Editing a minibinder against a PEGA domain protein

The binder covered the exposed edge of a beta sheet on its target, a PEGA domain protein from Candidatus Brocadiales, along with the adjoining sheet face, an aspartate-rich loop and a proline-containing stretch near the C-terminus. All structures and changes in binding described here were computed, not measured.

Target sequence: MGDFGSIIQDSSKIQEETITVEIISNPLGANIEVNNDYIGKTPCTVSLPANYKGEFTRDTIVQALPVIGGQYSQQKSFIGGYDHDYIVNDVIPKRIFFDMNLQPVQPDINVDIDE

Starting binder, 78 residues: GKYKYIEDVDDENGNVKIAYIEVDDEPDPNTGELPMKVYYLDENGEPQEFDPDTPYKGPLMRRLRRVIRMFRRWLRRR

Modelled complex:
Amino acid sequence: MGDFGSIIQDSSKIQEETITVEIISNPLGANIEVNNDYIGKTPCTVSLPANYKGEFTRDTIVQALPVIGGQYSQQKSFIGGYDHDYIVNDVIPKRIFFDMNLQPVQPDINVDIDE
Amino acid sequence: GKYKYIEDVDDENGNVKIAYIEVDDEPDPNTGELPMKVYYLDENGEPQEFDPDTPYKGPLMRRLRRVIRMFRRWLRRR
Repeated sequence: MGDFGSIIQDSSKIQEETITVEIISNPLGANIEVNNDYIGKTPCTVSLPANYKGEFTRDTIVQALPVIGGQYSQQKSFIGGYDHDYIVNDVIPKRIFFDMNLQPVQPDINVDIDE
Repeated sequence: GKYKYIEDVDDENGNVKIAYIEVDDEPDPNTGELPMKVYYLDENGEPQEFDPDTPYKGPLMRRLRRVIRMFRRWLRRR
């Protein structure tokens, strides 16, 4: 541990490990948010807090918001932190891909138009 | 209106389950929560409504349940 007086090791002594994630989409240009924090347009990167195993430290929702009509919000959710039901944290991926052309299931959209 | 989301659920073996989430933007006046409907495609490609009370057996469907609970909690905090 060494000398507390040299706390210029401050936050680096309580080292936050991070992993950089590349985020891409098809087509490019989707707006990326991580837990409501705007990151940028694809292709982009974000550095996420990680534990020593490279896992998420908090529940994390990565969203890709459309910029073209006919597209829908996409998201990937990752388990991290305090899961009382399980001791399972997801490994932080090196890359996340969103296919912005995916369409929702439509069990019968014409039945309730504007109701 | 309604907000529509597509959630992609993967396992480590490359198996994928995609869920389609519709969230009403008007809270239920009795509960204060945003109404949500979740659909997934079964093995035959047919849409099924996800029922959180069903004891699904596959790891992807159990992961989907956990993810939907996480998303509902996240919506409450917005």

The binder's first strand paired with the target's Ser73 and Gln75 through backbone hydrogen bonds. Its helix laid Met70, Phe71 and Trp74 against the target and offered arginines to nearby aspartates, while its other strands met the target's Pro104, Val105 and Pro107. Each trial edited the best design so far, called the parent, and was compared with it.

In trial 1, I18Q strengthened the binder's predicted hold on the target. This position on the second strand only grazed the target's Leu102, whether as isoleucine or as polar glutamine. Elsewhere, the binder's Met70 and Trp74 gained packing while its Asp8 and Arg69 lost salt bridges, so the contacts offered no clear explanation. I18Q was carried forward.

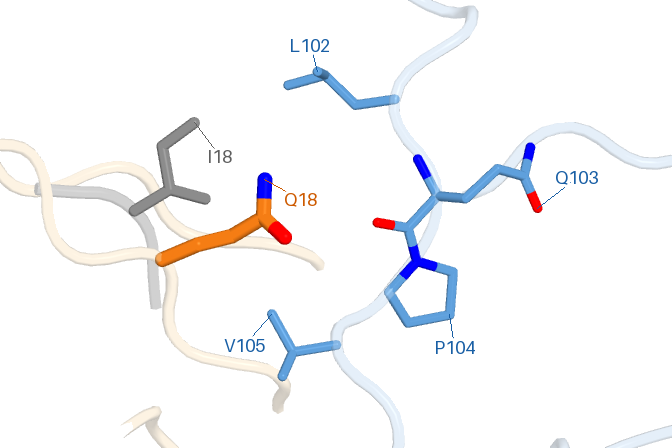
I18Q beside target Leu102 to Val105, with the old side chain in gray, the new one in orange and target residues in blue. These views use one predicted model apiece and draw its polar contacts as dashes; the text counts only contacts that most of the models share.

The E7N/R66Y variant of trial 2 showed poorer predicted binding. On the binder's first strand, Glu7 had hydrogen-bonded to target Gln75 and Ser77, including the serine's backbone. The shorter asparagine kept a bond to Ser77 but lost those to its backbone and to Gln75. On the helix, Tyr66 replaced a salt bridge to target Asp59 with a hydrogen bond. This trial alone could not separate the edits, and neither was kept.

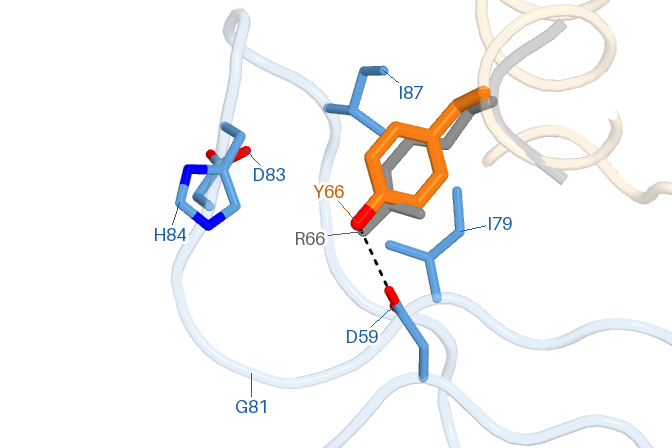
R66Y with target Asp59, Ile79, Asp83 and Ile87.

Trial 3 examined V67Y, which greatly diminished predicted binding. The small Val67 on the binder's helix had rested against target Ser77. Tyrosine also reached the target's Phe78, Ile79 and Asp90, but the binder's Asp8 and Arg63 lost hydrogen bonds to the target backbone. The ring probably needed more room than this site allowed.

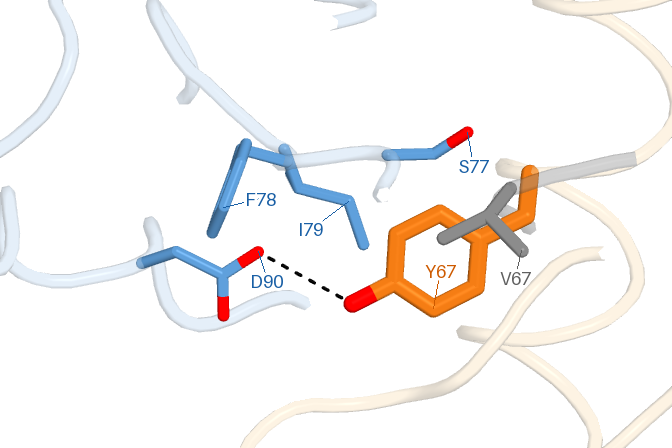
V67Y with target Ser77, Phe78, Ile79 and Asp90.

In trial 4, the Y5I form was predicted to grip the target about as tightly as the parent. Isoleucine on the first strand kept the contact with target Ser73 and added Gln75. Beta-branched residues suit strands, and the aromatic ring seemed dispensable, but the parent stayed as it was.

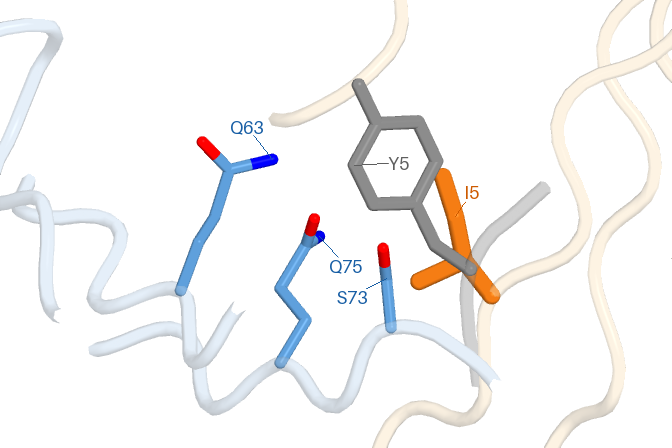
Y5I with target Gln63, Ser73 and Gln75.

With E22D in trial 5, the binder's modelled hold was essentially unchanged. Neither glutamate nor the shorter aspartate at this second-strand position made a lasting contact with the target, and the charge was conserved. The edit was not adopted.

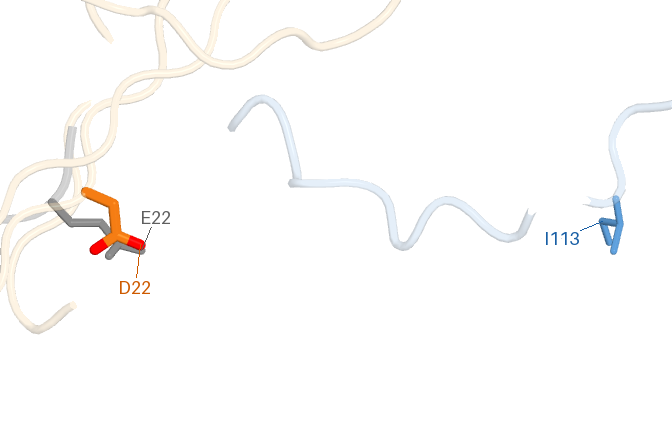
E22D with target Ile113.

Trial 6's E7S variant showed poorer computed binding. Serine still hydrogen-bonded to target Gln75, but lost the glutamate's packing against Lys76 and its bonds to Ser77. It was presumably too short to span this part of the target strand, and salt bridges gained elsewhere did not compensate.

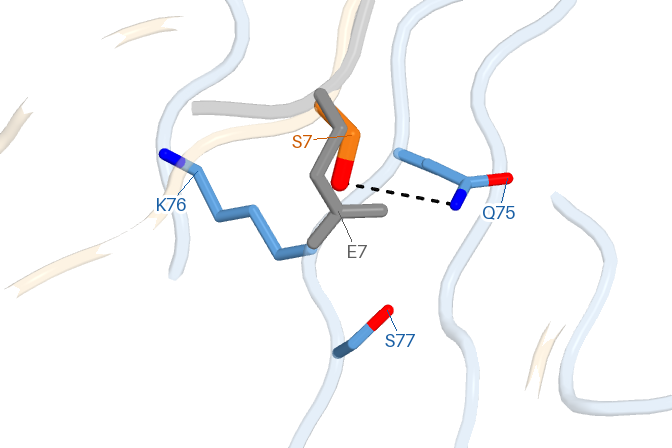
E7S with target Gln75, Lys76 and Ser77.

Trial 7 tested K4M/F71Y, and predicted binding fell sharply. Methionine on the first strand kept the lysine's contact with target Tyr72 and added Pro104. On the helix, Tyr71 stayed against target Gln75 but no longer met Ile61. Placing a hydroxyl in a packed site can be costly, although neither edit was tested alone and the cause remained uncertain.

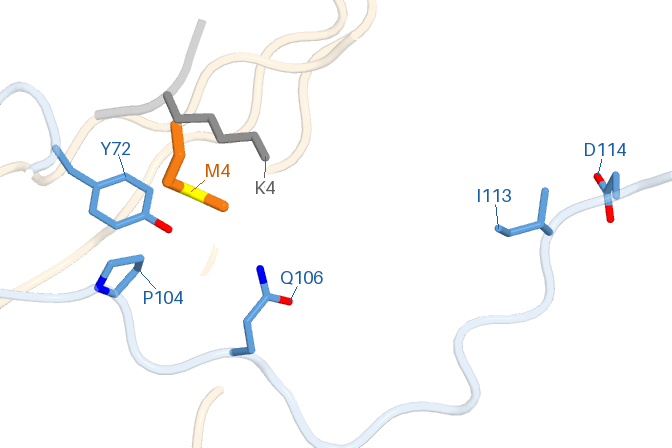
K4M with target Tyr72, Pro104 and Gln106.

The P47H/R63Y form in trial 8 was predicted to grip far less tightly. In the parent, Pro47 on the fourth strand touched target Pro107, while Arg63 on the helix bonded to the backbone of target Ser77 and formed a salt bridge with Asp90. The variant could not be placed reliably, so its contacts were unknown. Losing the arginine's charge was a plausible cause, but the histidine may also have contributed.

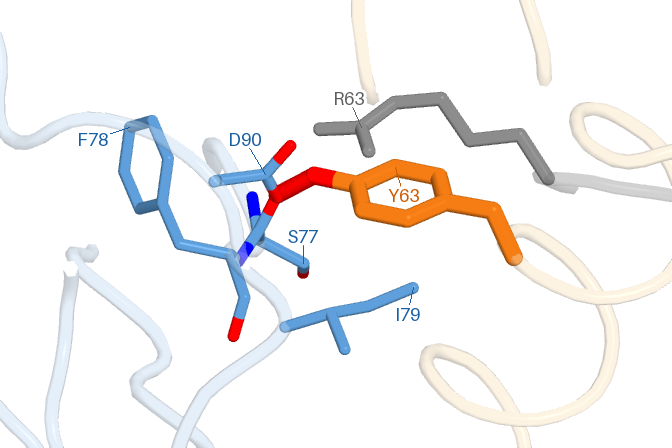
R63Y with target Ser77, Phe78, Ile79 and Asp90.

In the M70Y variant of trial 9, the computed hold was much weaker. Met70 on the binder's helix had fitted among target Asp59, Ile61, Ser77 and Ile79. With tyrosine, no dependable arrangement of the complex emerged. A rigid ring may not fit a space that flexible methionine can follow.

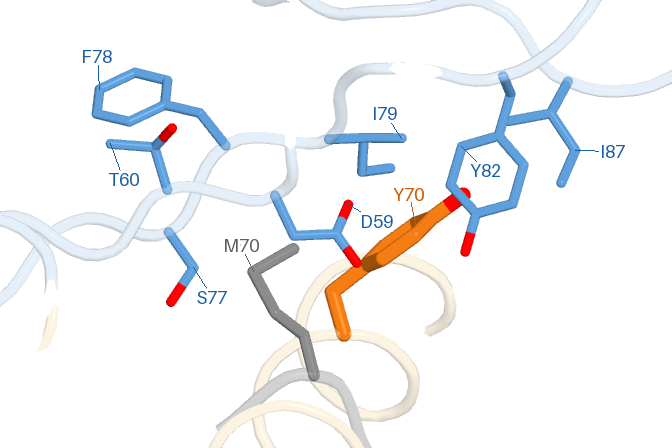
M70Y with target Asp59, Ser77, Phe78 and Ile79.

Trial 10's I6Y/P47F variant showed poorer predicted binding. Tyr6 preserved its backbone pairing on the first strand but lost the isoleucine's contacts with target Tyr72, Gln103 and Pro104. Phe47 on the fourth strand met target Val105, Gln106 and Ile109 in place of Pro107. The binder's Asp8 also lost its backbone bond to target Gln75, suggesting that one or both rings disturbed the fit. The parent still carried only I18Q.

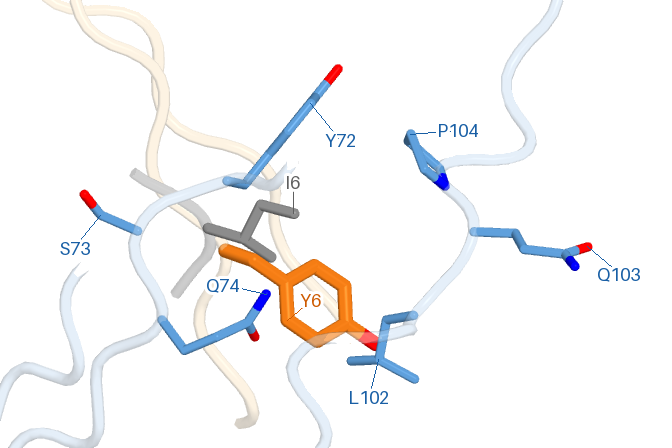
I6Y with target Tyr72, Gln74, Leu102 and Pro104.

Trial 11 examined K4I/Y5I, which enhanced predicted binding. On the first strand, Lys4 had touched only target Tyr72, whereas Ile4 also reached Pro104 and Gln106. The binder's Ile5 again added target Gln75 to its contact with Ser73. Since Y5I alone had made little difference, the gain probably came from K4I, by itself or together with its neighbour. A branched hydrophobic side chain should suit both the strand and the target's tyrosine and proline rings. Both edits joined I18Q in the new parent.

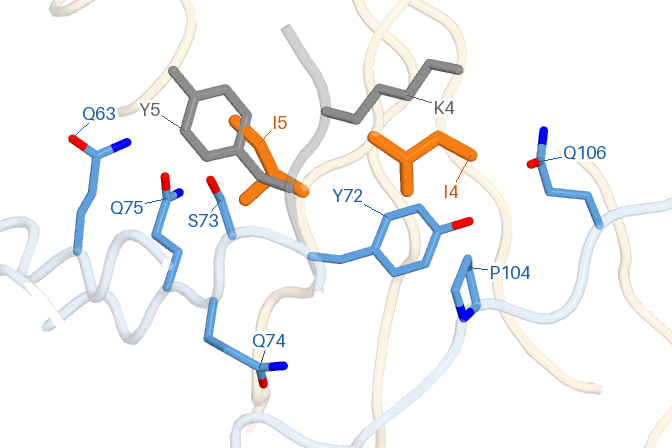
K4I/Y5I with target Tyr72, Ser73, Gln75, Pro104 and Gln106.

In trial 12, the E7N form had a far looser predicted grip. Asparagine gave up the glutamate's bonds to target Ser77 and bonded to Gln74, Lys76 and the backbone of Gln75. The binder shifted, and its Ile6 lost backbone pairing with target Ser73. Together with E7S, this suggested that the long, charged glutamate helped keep the paired strands aligned.

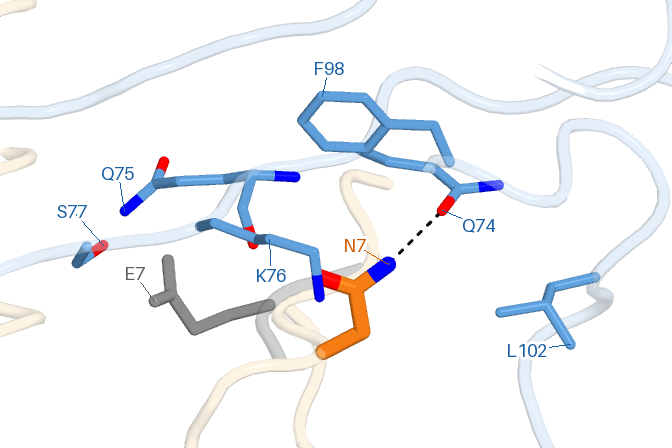
E7N with target Gln74, Gln75, Lys76 and Ser77.

With E7N/M70I in trial 13, the modelled hold was much weaker than the parent's. Asn7 on the binder made only a backbone bond to target Gln75, and Ile70 on its helix retained target Asp59 and Ile61 but lost Ser77 and Ile79. The binder again moved, taking its Ile4 away from target Tyr72 and Pro104. E7N had been very damaging alone, so the share due to M70I was unclear.

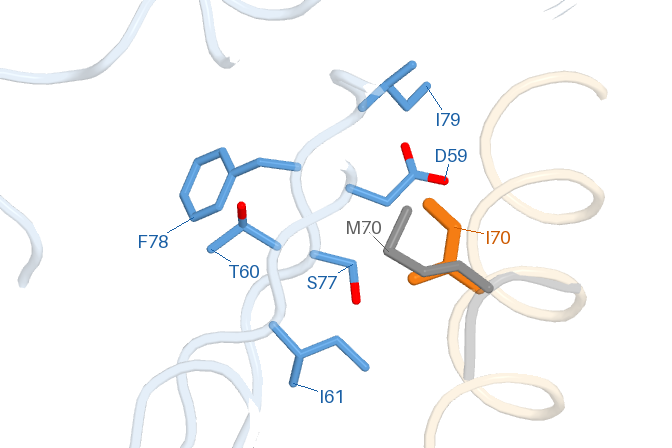
M70I with target Asp59, Ile61, Ser77 and Ile79.

The R63M variant of trial 14 showed far poorer predicted binding. Arg63 on the helix had linked the target's Ser77 backbone, Ile79 and Asp90, whereas methionine found no stable partner and the binder slid out of position. Methionine is long and flexible but lacks arginine's charge and hydrogen-bond donors, so those were probably what the site required.

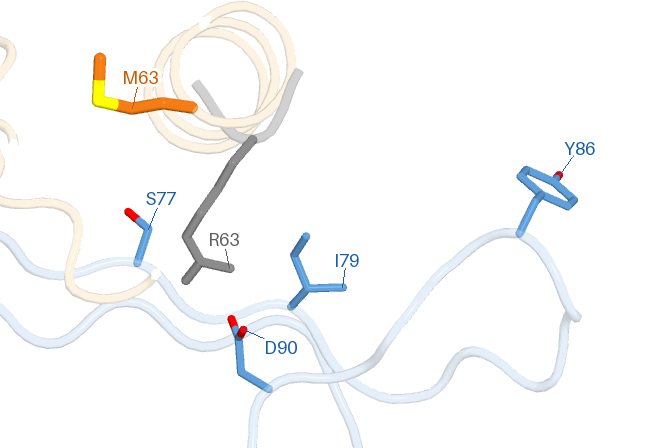
R63M with target Ser77, Ile79, Tyr86 and Asp90.

Trial 15 tested Y20W/M70I, and computed binding was greatly diminished. Tryptophan on the second strand touched target Pro104 and Val105, as tyrosine had. The binder's Ile70 again fell short of target Ser77 and Ile79, and its Asp8 lost backbone pairing with target Gln75. Isoleucine's shorter, branched shape made it a reasonable suspect, though a cost from the larger tryptophan could not be excluded.

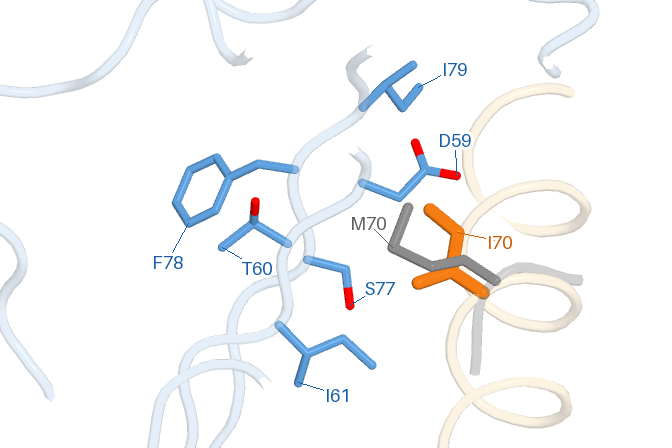
M70I with target Asp59 to Ile61 and Ser77 to Ile79.

In trial 16, the M70A form was predicted to grip less tightly. Alanine touched only target Asp59, giving up Ile61, Ser77 and Ile79. Because alanine is well suited to helices, the loss more likely reflected unfilled space at the interface than a damaged helix.

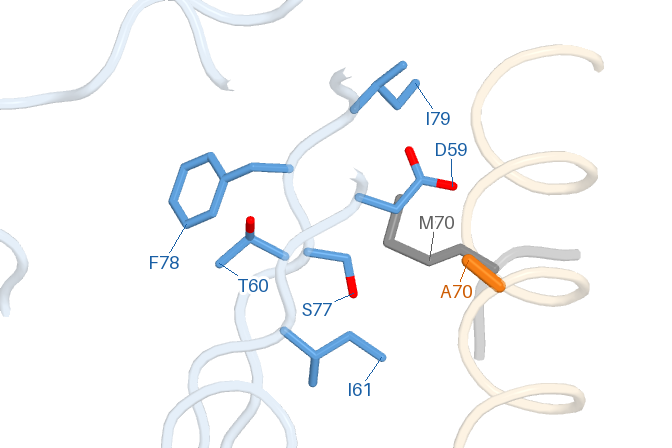
M70A with target Asp59, Ile61, Ser77 and Ile79.

In the E46Q/R66Y variant of trial 17, the predicted hold was about the same. Position 46 on the fourth strand had no persistent target contact with either side chain. On the helix, Tyr66 gave up salt bridges to target Asp59 and Asp83, but hydrogen-bonded to Asp59 and lay against Ile79, His84 and Ile87. That may have been an even trade, which would point to E7N as the main problem in trial 2. The parent was retained.

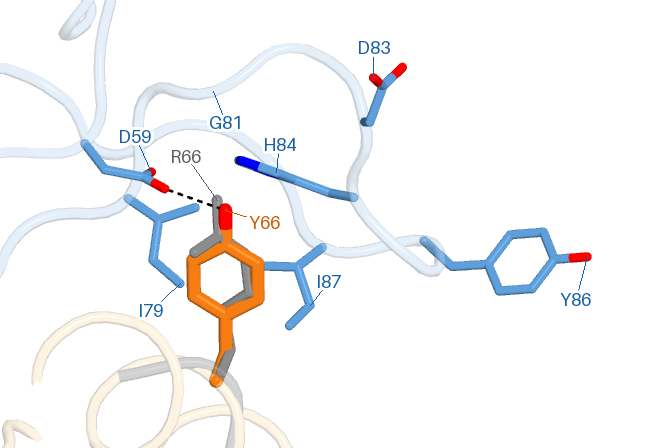
R66Y with target Asp59, Ile79, Asp83, His84 and Ile87.

The best design overall was K4I/Y5I/I18Q, from trial 11. Its predicted binding was far better than that of the starting binder, and its interface was modelled with confidence.

Final sequence: GKYIIIEDVDDENGNVKQAYIEVDDEPDPNTGELPMKVYYLDENGEPQEFDPDTPYKGPLMRRLRRVIRMFRRWLRRR

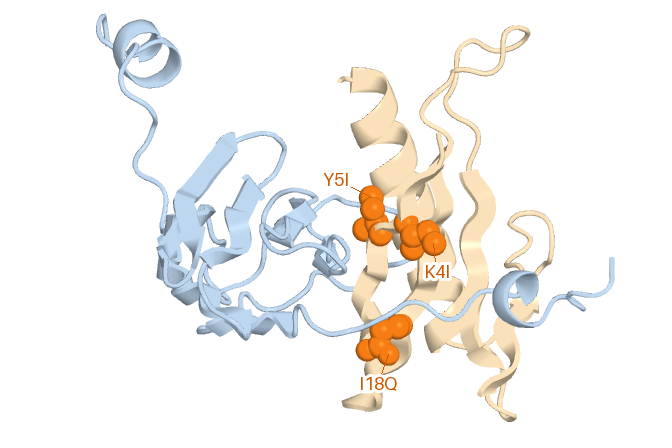
The final complex, with the target in pale blue, the binder in pale orange and side chains that differ from the start as orange spheres.

The predictions favored a binder whose first strand stayed paired with the target's Ser73 and Gln75. On that strand, they favored isoleucine at position 4 against target Tyr72 and Pro104, and a glutamate at position 7 long enough to reach the backbone of target Ser77. The binder's Ile6 packed broadly and was replaced only alongside another edit, while position 5 accepted tyrosine or isoleucine. Glutamine was preferred at binder position 18, for no evident reason in the contacts.

On the helix, the predictions favored arginine at 63 facing target Asp90, a small residue such as valine at 67, and flexible methionine at 70 between target Ile61 and Ile79. Position 66 appeared more tolerant. The changes to avoid in the binder were shortening Glu7, removing the charge of Arg63, shrinking Met70, and putting tyrosine at 67 or 70. Extra side-chain contacts did not improve predicted binding when hydrogen bonds to the target's strand backbone were lost in exchange.